Biochemist: The target is UPF0102 protein ENG68_01405, from bacteria.

Target sequence: MRNILLGRYGEDKAEEFLKKNGYKIIERNFKTKFGEIDIIAKNKRQIVFIEVKTRSSIKFGYPEESVDNKKFNRIKRCAEIYLLKTGKEKVPVRFEILSILKSRDKISFKILPAE

Starting minibinder: MTEAERRIERIERLAQRQVREAVENGDDEAAERAFDILFLVRALKAQMPPEDYAAAAEEVREALQ

This is the structural model for those sequences.
Amino acid sequence: MRNILLGRYGEDKAEEFLKKNGYKIIERNFKTKFGEIDIIAKNKRQIVFIEVKTRSSIKFGYPEESVDNKKFNRIKRCAEIYLLKTGKEKVPVRFEILSILKSRDKISFKILPAE
Amino acid sequence: MTEAERRIERIERLAQRQVREAVENGDDEAAERAFDILFLVRALKAQMPPEDYAAAAEEVREALQ
Repeated sequence: MRNILLGRYGEDKAEEFLKKNGYKIIERNFKTKFGEIDIIAKNKRQIVFIEVKTRSSIKFGYPEESVDNKKFNRIKRCAEIYLLKTGKEKVPVRFEILSILKSRDKISFKILPAE
Repeated sequence: MTEAERRIERIERLAQRQVREAVENGDDEAAERAFDILFLVRALKAQMPPEDYAAAAEEVREALQ
């Protein structure tokens, strides 16, 4: 069973929301042997590595507003490879979670720090 | 910048180089070790004031062995 309920649809909606909030999308679904990053963007002169999390139900279990340490380490590894390959090792970076809550009639978005 | 600060920064750059080389060579185990060192260095820098970097540098040096 997939951890991301919406898959590509959710990522497309996330891109729309990010653009409206001043993010410039550089790349989607960047993958390496060591991990993957859902969205790479630029915002406020930083490169932002974004994990998209989609929820279809509410108030059940622990909030999904953070990334566990092992998953986050994989994201950081993947980000380092991106920076090395693009020559951007000295550009400031940050990591964020884009939380998407989908109910029957509505989709809402929230941007949270990942670290 | 103190000598301890220069040492920790050098270790970080060395770990970054090792990541680059291991990834380019397809040496996954070397890459895993280099990532672990790099992120350990960065975590220690984030948790410690600069005056404590000498202890952090020694800890990272041990981990490279």

Structural biologist: Every structure and binding outcome here is a prediction from a modeled interface, not a measurement.

Biochemist: What does Arg20Gln/Glu32Ala/Phe35Leu do to the binder?

Structural biologist: Predicted binding is weaker, so the starting design remains the reference, our best so far. There, Arg20 in helix 1 and Glu32 in helix 2 form salt bridges with the target's Glu89 and Arg77, respectively. The binder's Phe35 lies against the target's Phe34, Arg77, Glu80 and Ile81. The variant has no reliable placement, so I can only infer that losing the ring or those charges matters.

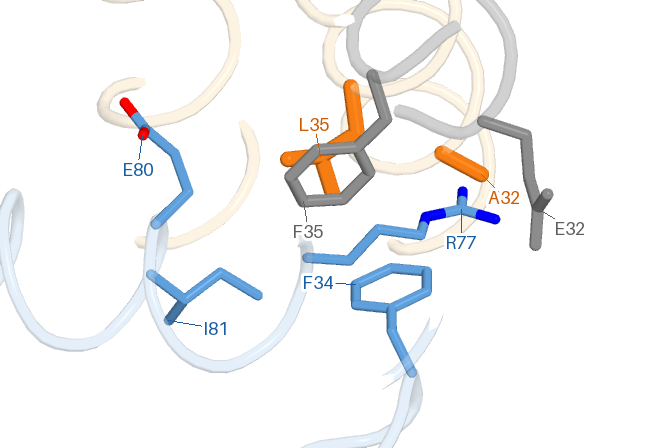
Phe35Leu and Glu32Ala near the target's Phe34, Arg77, Glu80 and Ile81, with old side chains gray, new ones orange and target residues blue. Each close-up shows one of several predicted models, with close polar atoms joined by dashes; the text goes by what most predictions agree on, which may be fewer bonds.

Biochemist: How about Arg20Met/Gly26Trp/Asp36Tyr?

Structural biologist: These substitutions are expected to hurt, and none is kept. The binder gives up the charges that pair Arg20 with the target's Glu89 and Asp36 with its Arg77. Tryptophan also replaces a loop glycine that grazes the target's Lys33, possibly straining the turn. The docking is too uncertain to separate these effects.

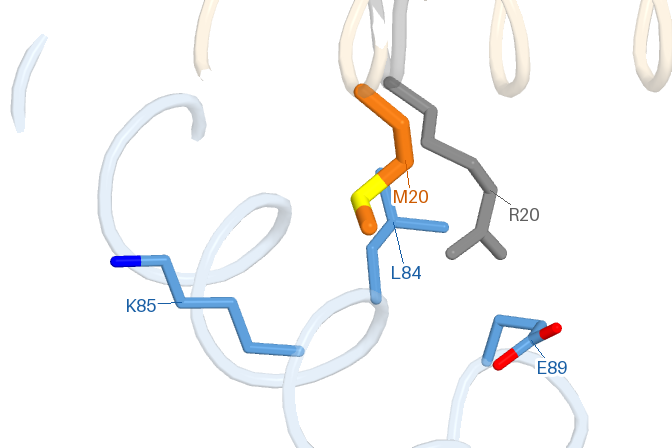
Arg20Met beside the target's Leu84, Lys85 and Glu89.

Biochemist: And Asp28Gln/Phe35Gln/Leu38Asn, all in helix 2?

Structural biologist: Predicted binding is much weaker. In the reference, Asp28 pairs with the target's Lys33, while Phe35 and Leu38 both rest against its Glu80. Neutral amides replace a charge and two hydrophobic side chains, plausibly costing both attraction and buried surface. No trustworthy complex emerges, and the reference stands.

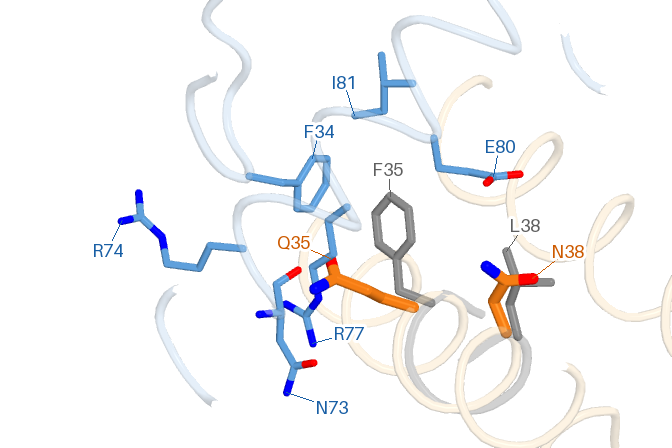
Phe35Gln and Leu38Asn overlaid on the reference pose, near the target's Phe34, Arg77, Glu80 and Ile81.

Biochemist: What happens with Glu32Leu/Asp52Ser?

Structural biologist: The pair is predicted to strengthen binding and becomes the reference. Glu32 touches the target's Phe34 and forms a salt bridge with its Arg77, whereas Leu32 nestles against both. Arginine has a hydrocarbon stem, so a nonpolar neighbor can suit it. Position 52, in helix 3, has no lasting target contact before or after. That makes leucine the likelier contributor, though the two changes are not separated.

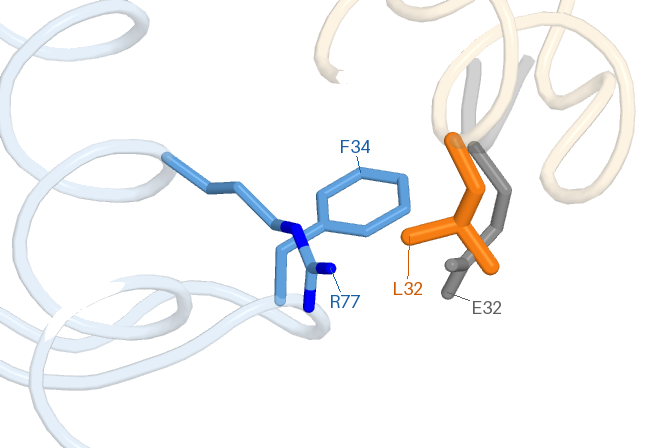
Glu32Leu beside the target's Phe34 and Arg77.

Biochemist: Where does Leu32Phe/Leu38Ser land?

Structural biologist: It is expected to reduce affinity sharply, so both leucines stay. A rigid ring may fit poorly where Leu32 meets the target's Phe34 and Arg77, and serine offers little to replace Leu38 against the target's Glu80. Either could be responsible, since the model cannot place this variant with confidence.

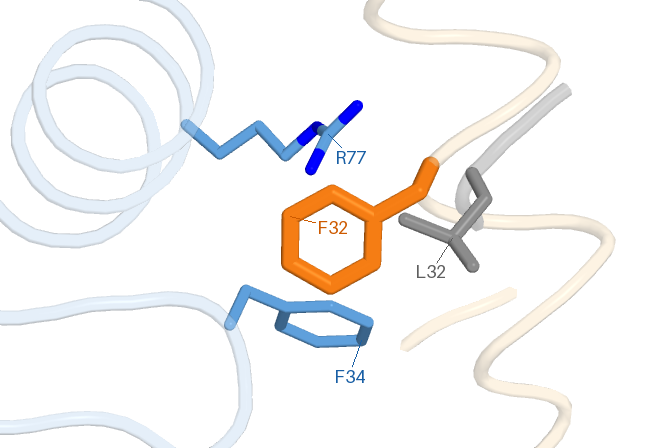
Leu32Phe superimposed on the reference pose, with the target's Phe34 and Arg77.

Biochemist: What is the prediction for Ala31Tyr/Phe39Asp?

Structural biologist: Much weaker binding, and the reference is unchanged. The binder's Ala31 sits against the target's Phe34, where tyrosine may lack room. Its Phe39 lies along the target's Lys76 and Arg77. Aspartate complements their charges but cannot cover their stems as a ring does. With the binding geometry unresolved, both explanations are tentative.

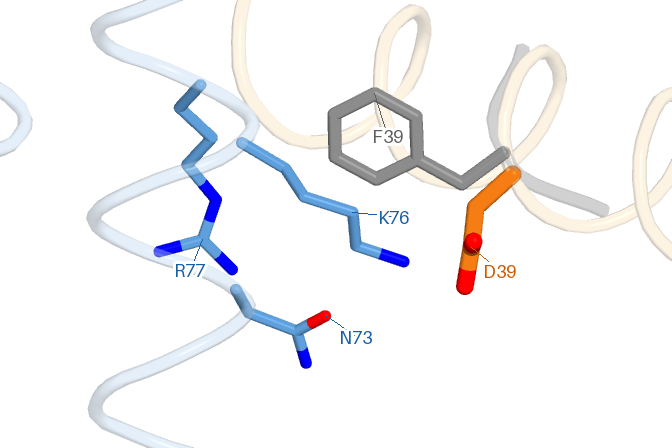
Phe39Asp overlaid on the reference pose, near the target's Asn73, Lys76 and Arg77.

Biochemist: How does Ala15Leu/Asp28Ala/Ala56Leu compare?

Structural biologist: It is expected to hurt considerably and is set aside. In the current reference, Asp28 leans on the target's Lys33 and Phe34 and forms a salt bridge with that lysine, which alanine cannot do. The binder's Ala15 and Ala56 make no persistent target contact, but larger residues there could disturb its own helices. The variant's position on the target is uncertain.

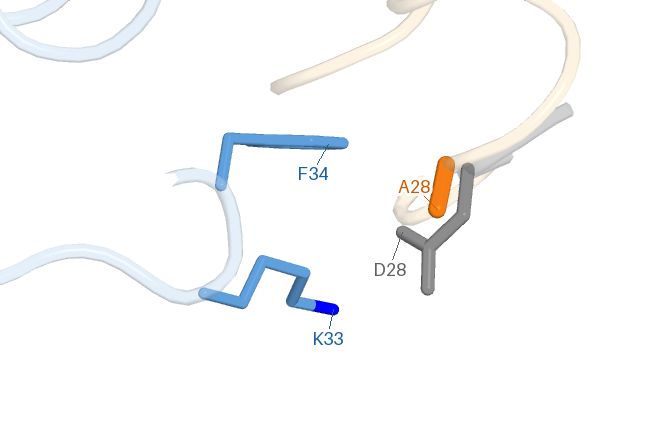
Asp28Ala laid onto the reference pose, with the target's Lys33 and Phe34.

Biochemist: What about Asp28Tyr/Ala31Leu/Phe35Ala?

Structural biologist: These are predicted to weaken binding greatly, so we keep the reference. All three original residues touch the target's Phe34. The variant adds bulk at 28 and 31, removes the charge facing the target's Lys33, and strips away the ring at 35. I suspect the surfaces no longer match, but there is no dependable arrangement to inspect.

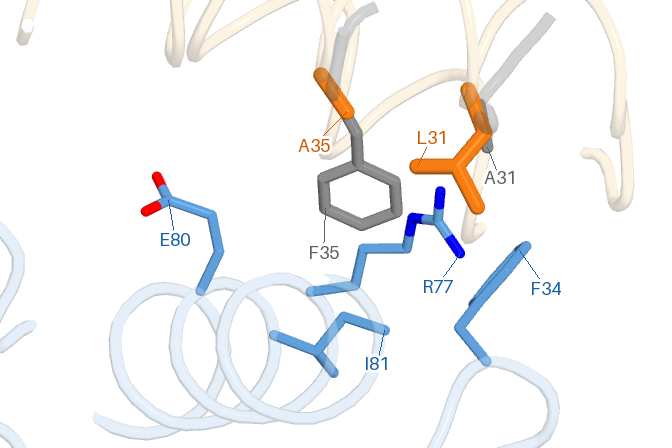
Phe35Ala and Ala31Leu overlaid on the reference pose, near the target's Phe34, Arg77, Glu80 and Ile81.

Biochemist: And two acidic substitutions, Asp28Glu/Leu32Asp?

Structural biologist: Predicted binding is weaker, and neither is adopted. Glu28 still touches the target's Phe34 but loses the salt bridge to its Lys33, despite keeping the charge. Asp32 forms a salt bridge with the target's Arg77 in place of leucine's packing against Phe34 and Arg77. The binder's Gln16 also regains a hydrogen bond to the target's Glu80. Apparently the new polar contacts do not repay the losses.

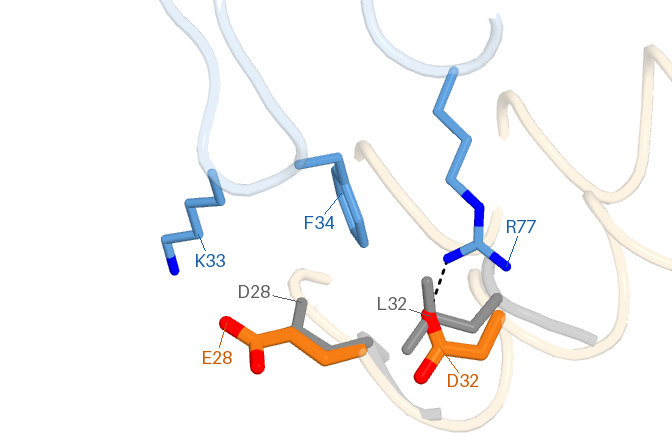
Asp28Glu and Leu32Asp with the target's Lys33, Phe34 and Arg77.

Biochemist: What comes of Glu24Asp/Leu44Met/Glu59Ile?

Structural biologist: Predicted binding is essentially unchanged, so the reference stays. These positions lie in helices 1, 2 and 3, respectively, and none engages the target consistently before or after substitution, which fits the neutral result.

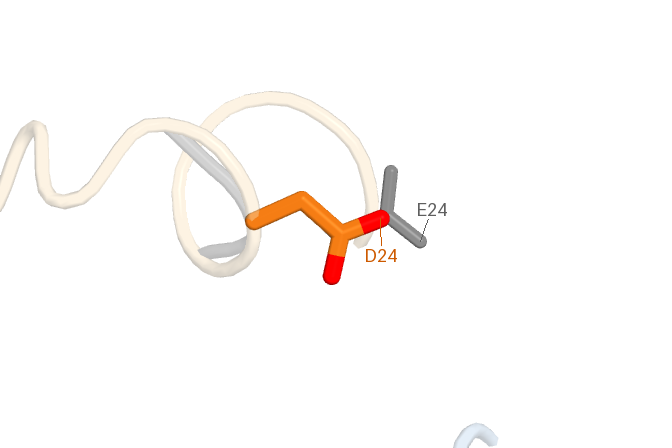
Glu24Asp, with no target residue close enough to be drawn.

Biochemist: How does the binder fare with Ala31Ile/Phe35Trp?

Structural biologist: Affinity is expected to fall steeply, and the pair is dropped. Both side chains stay hydrophobic but grow, at positions already in contact with the target's Phe34. Tryptophan must also fit where phenylalanine meets the target's Arg77, Glu80 and Ile81. Crowding is plausible, although no well-defined complex is available to show it.

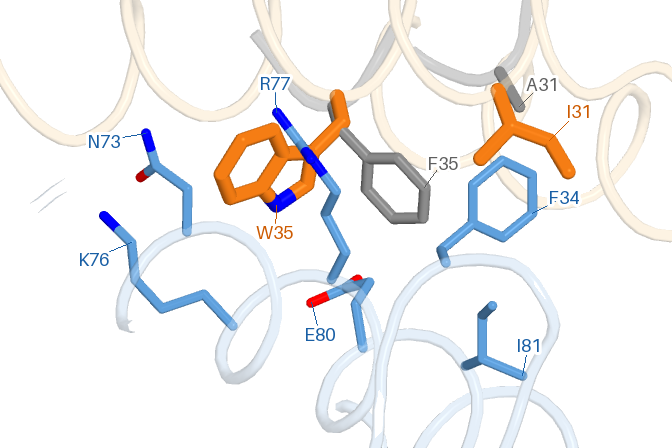
Phe35Trp and Ala31Ile superimposed on the reference pose, near the target's Phe34, Arg77, Glu80 and Ile81.

Biochemist: What follows from Gln16Arg/Asp28Tyr/Leu32Asn?

Structural biologist: Predicted binding is far weaker, leaving the reference in place. Gln16, in helix 1, only brushes the target's Glu80 and Glu89. Arg16 forms a salt bridge with the first, and lies against the second while hydrogen bonding to its backbone. Tyr28 keeps touching the target's Lys33 and Phe34 but loses the salt bridge. Asn32 touches the target's Phe34 and hydrogen bonds to its Arg77, and the binder's Val23 now reaches Phe34 too. Losing Asp28's charge and Leu32's hydrophobic surface may outweigh these gains, but the contacts hardly explain so large a drop.

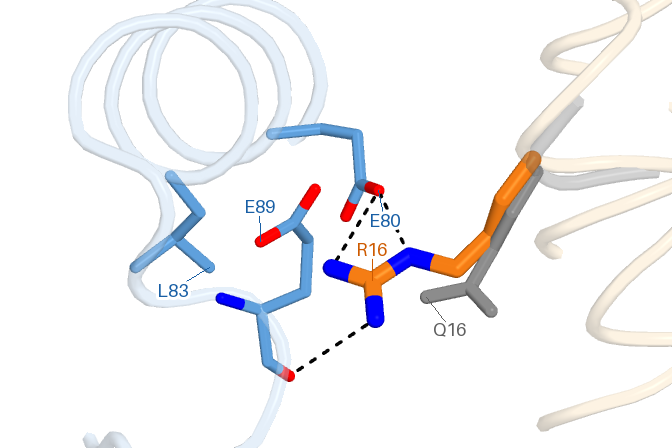
Gln16Arg near the target's Glu80, Leu83 and Glu89.

Biochemist: And Ala31Gly/Phe35Asp?

Structural biologist: That is expected to hurt badly, so it is not retained. Glycine removes the methyl group touching the target's Phe34 and tends to loosen helices. Aspartate replaces a broadly contacting ring with a negative charge near the target's Glu80. The binder finds no convincing placement, so these reasons are inferred from the reference.

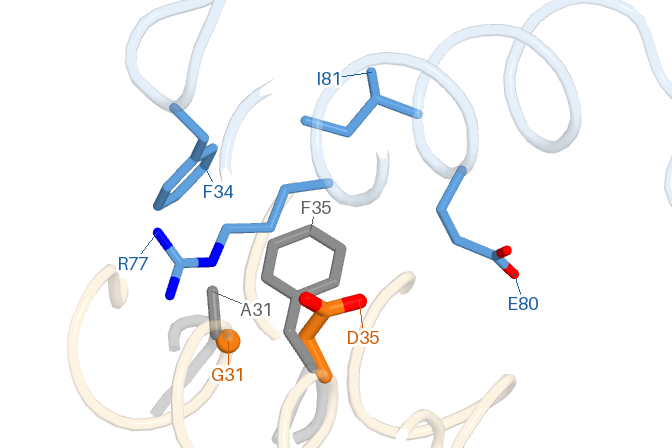
Phe35Asp and Ala31Gly laid onto the reference pose, with the target's Phe34, Arg77, Glu80 and Ile81.

Biochemist: What does Gln16Lys/Ala31Leu/Leu32Ile give?

Structural biologist: A large predicted loss of affinity, with no change of reference. Lysine could suit the target glutamates that Gln16 skims. However, Leu31 adds bulk against the target's Phe34, and Ile32 branches closer to the backbone than leucine, which may alter the fit against the target's Phe34 and Arg77. The new contacts cannot be read reliably.

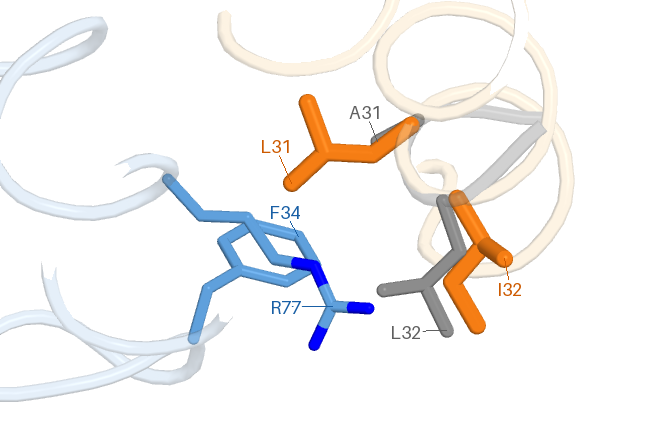
Leu32Ile and Ala31Leu overlaid on the reference pose, beside the target's Phe34 and Arg77.

Biochemist: How about Ala31Leu/Phe35Trp/Arg42Glu?

Structural biologist: The combination is predicted to weaken binding severely and is discarded. Besides enlarging both residues facing the target's Phe34, it reverses the charge of Arg42, which forms a salt bridge with the target's Glu80 from helix 2. Repulsion could add to crowding, though the bound orientation is again unclear.

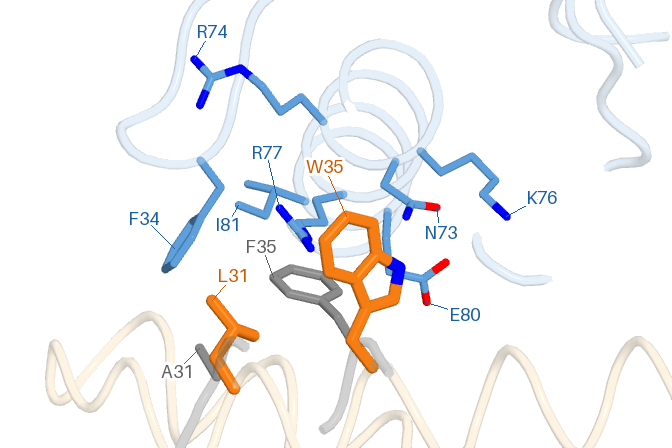
Phe35Trp and Ala31Leu superimposed on the reference pose, near the target's Phe34, Arg77, Glu80 and Ile81.

Biochemist: What happens with Val19Ile/Arg20Leu/Glu59Ile?

Structural biologist: Predicted binding is stronger, and this is the new reference. In helix 1, Ile19 keeps valine's contact with the target's Leu84 using a larger side chain. Leu20 gives up arginine's salt bridge to the target's Glu89 and only lightly touches its Leu84 and Lys85. The binder's Gln16 now hydrogen bonds to the target's Glu80 and rests on its Leu84, while position 59 still makes no sustained contact. Helix 1 may sit better around that target leucine, but no single substitution can be credited.

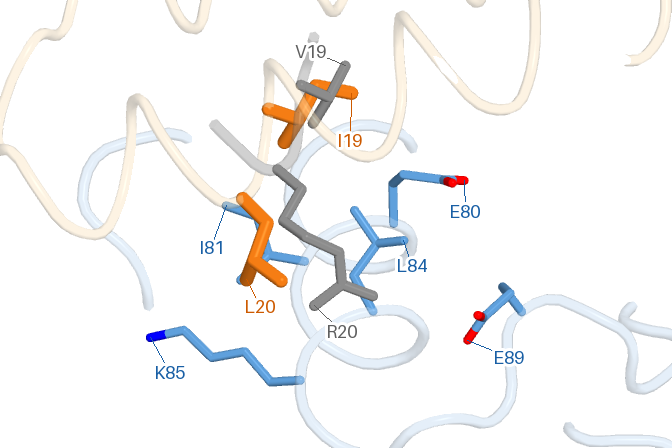
Val19Ile and Arg20Leu with the target's Glu80, Ile81, Leu84, Lys85 and Glu89.

Biochemist: And Ala15Val/Glu24Asp/Ala54Gly?

Structural biologist: These are expected to enhance affinity, and all are carried forward. Glu24 has no stable target contact, whereas Asp24 forms a salt bridge with the target's Lys85. Positions 15 and 54 remain without steady partners on the target. Asp24 makes no such bridge in the earlier neutral variant, so any benefit may depend on the other changes to helix 1.

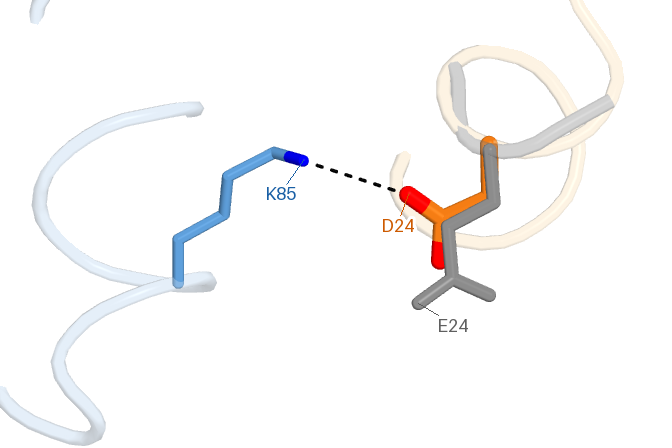
Glu24Asp beside the target's Lys85.

Biochemist: Which design is best overall?

Structural biologist: This latest reference, with much stronger predicted binding than the start and a confidently modeled interface.

Its sequence is: MTEAERRIERIERLVQRQILEAVDNGDDEAALRAFDILFLVRALKAQMPPESYGAAAEIVREALQ

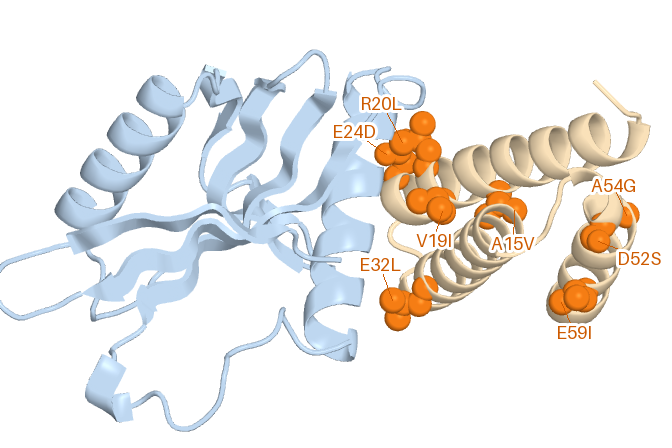
The whole final complex, with the target pale blue, the binder pale orange and side chains that differ from the start as orange spheres.

Biochemist: What does this target want from a binder?

Structural biologist: The predictions favor a closely fitted hydrophobic face edged with complementary charges. On binder helix 2, that means a small Ala31 against the target's Phe34, Leu32 against its Phe34 and Arg77, and an aromatic Phe35 spanning its Phe34, Arg77, Glu80 and Ile81. Leu38 and Phe39 extend the packing over the target's Glu80, Lys76 and Arg77.

On helix 1, they favor aliphatic side chains, with Ile19 and Leu20 on the target's Leu84 and Val23 on its Ile81, plus Gln16 hydrogen bonding to its Glu80. Around the edge, the binder's Asp24, Asp28 and Arg42 pair with the target's Lys85, Lys33 and Glu80, respectively.

They disfavor replacing the binder's Ala31, Phe35 or Asp28, or trading its hydrophobic packing for polar groups, even when a salt bridge is on offer. Extra bulk near the target's Phe34 also looks risky. Every variant combines substitutions, so these preferences are better supported as a pattern than at any single position.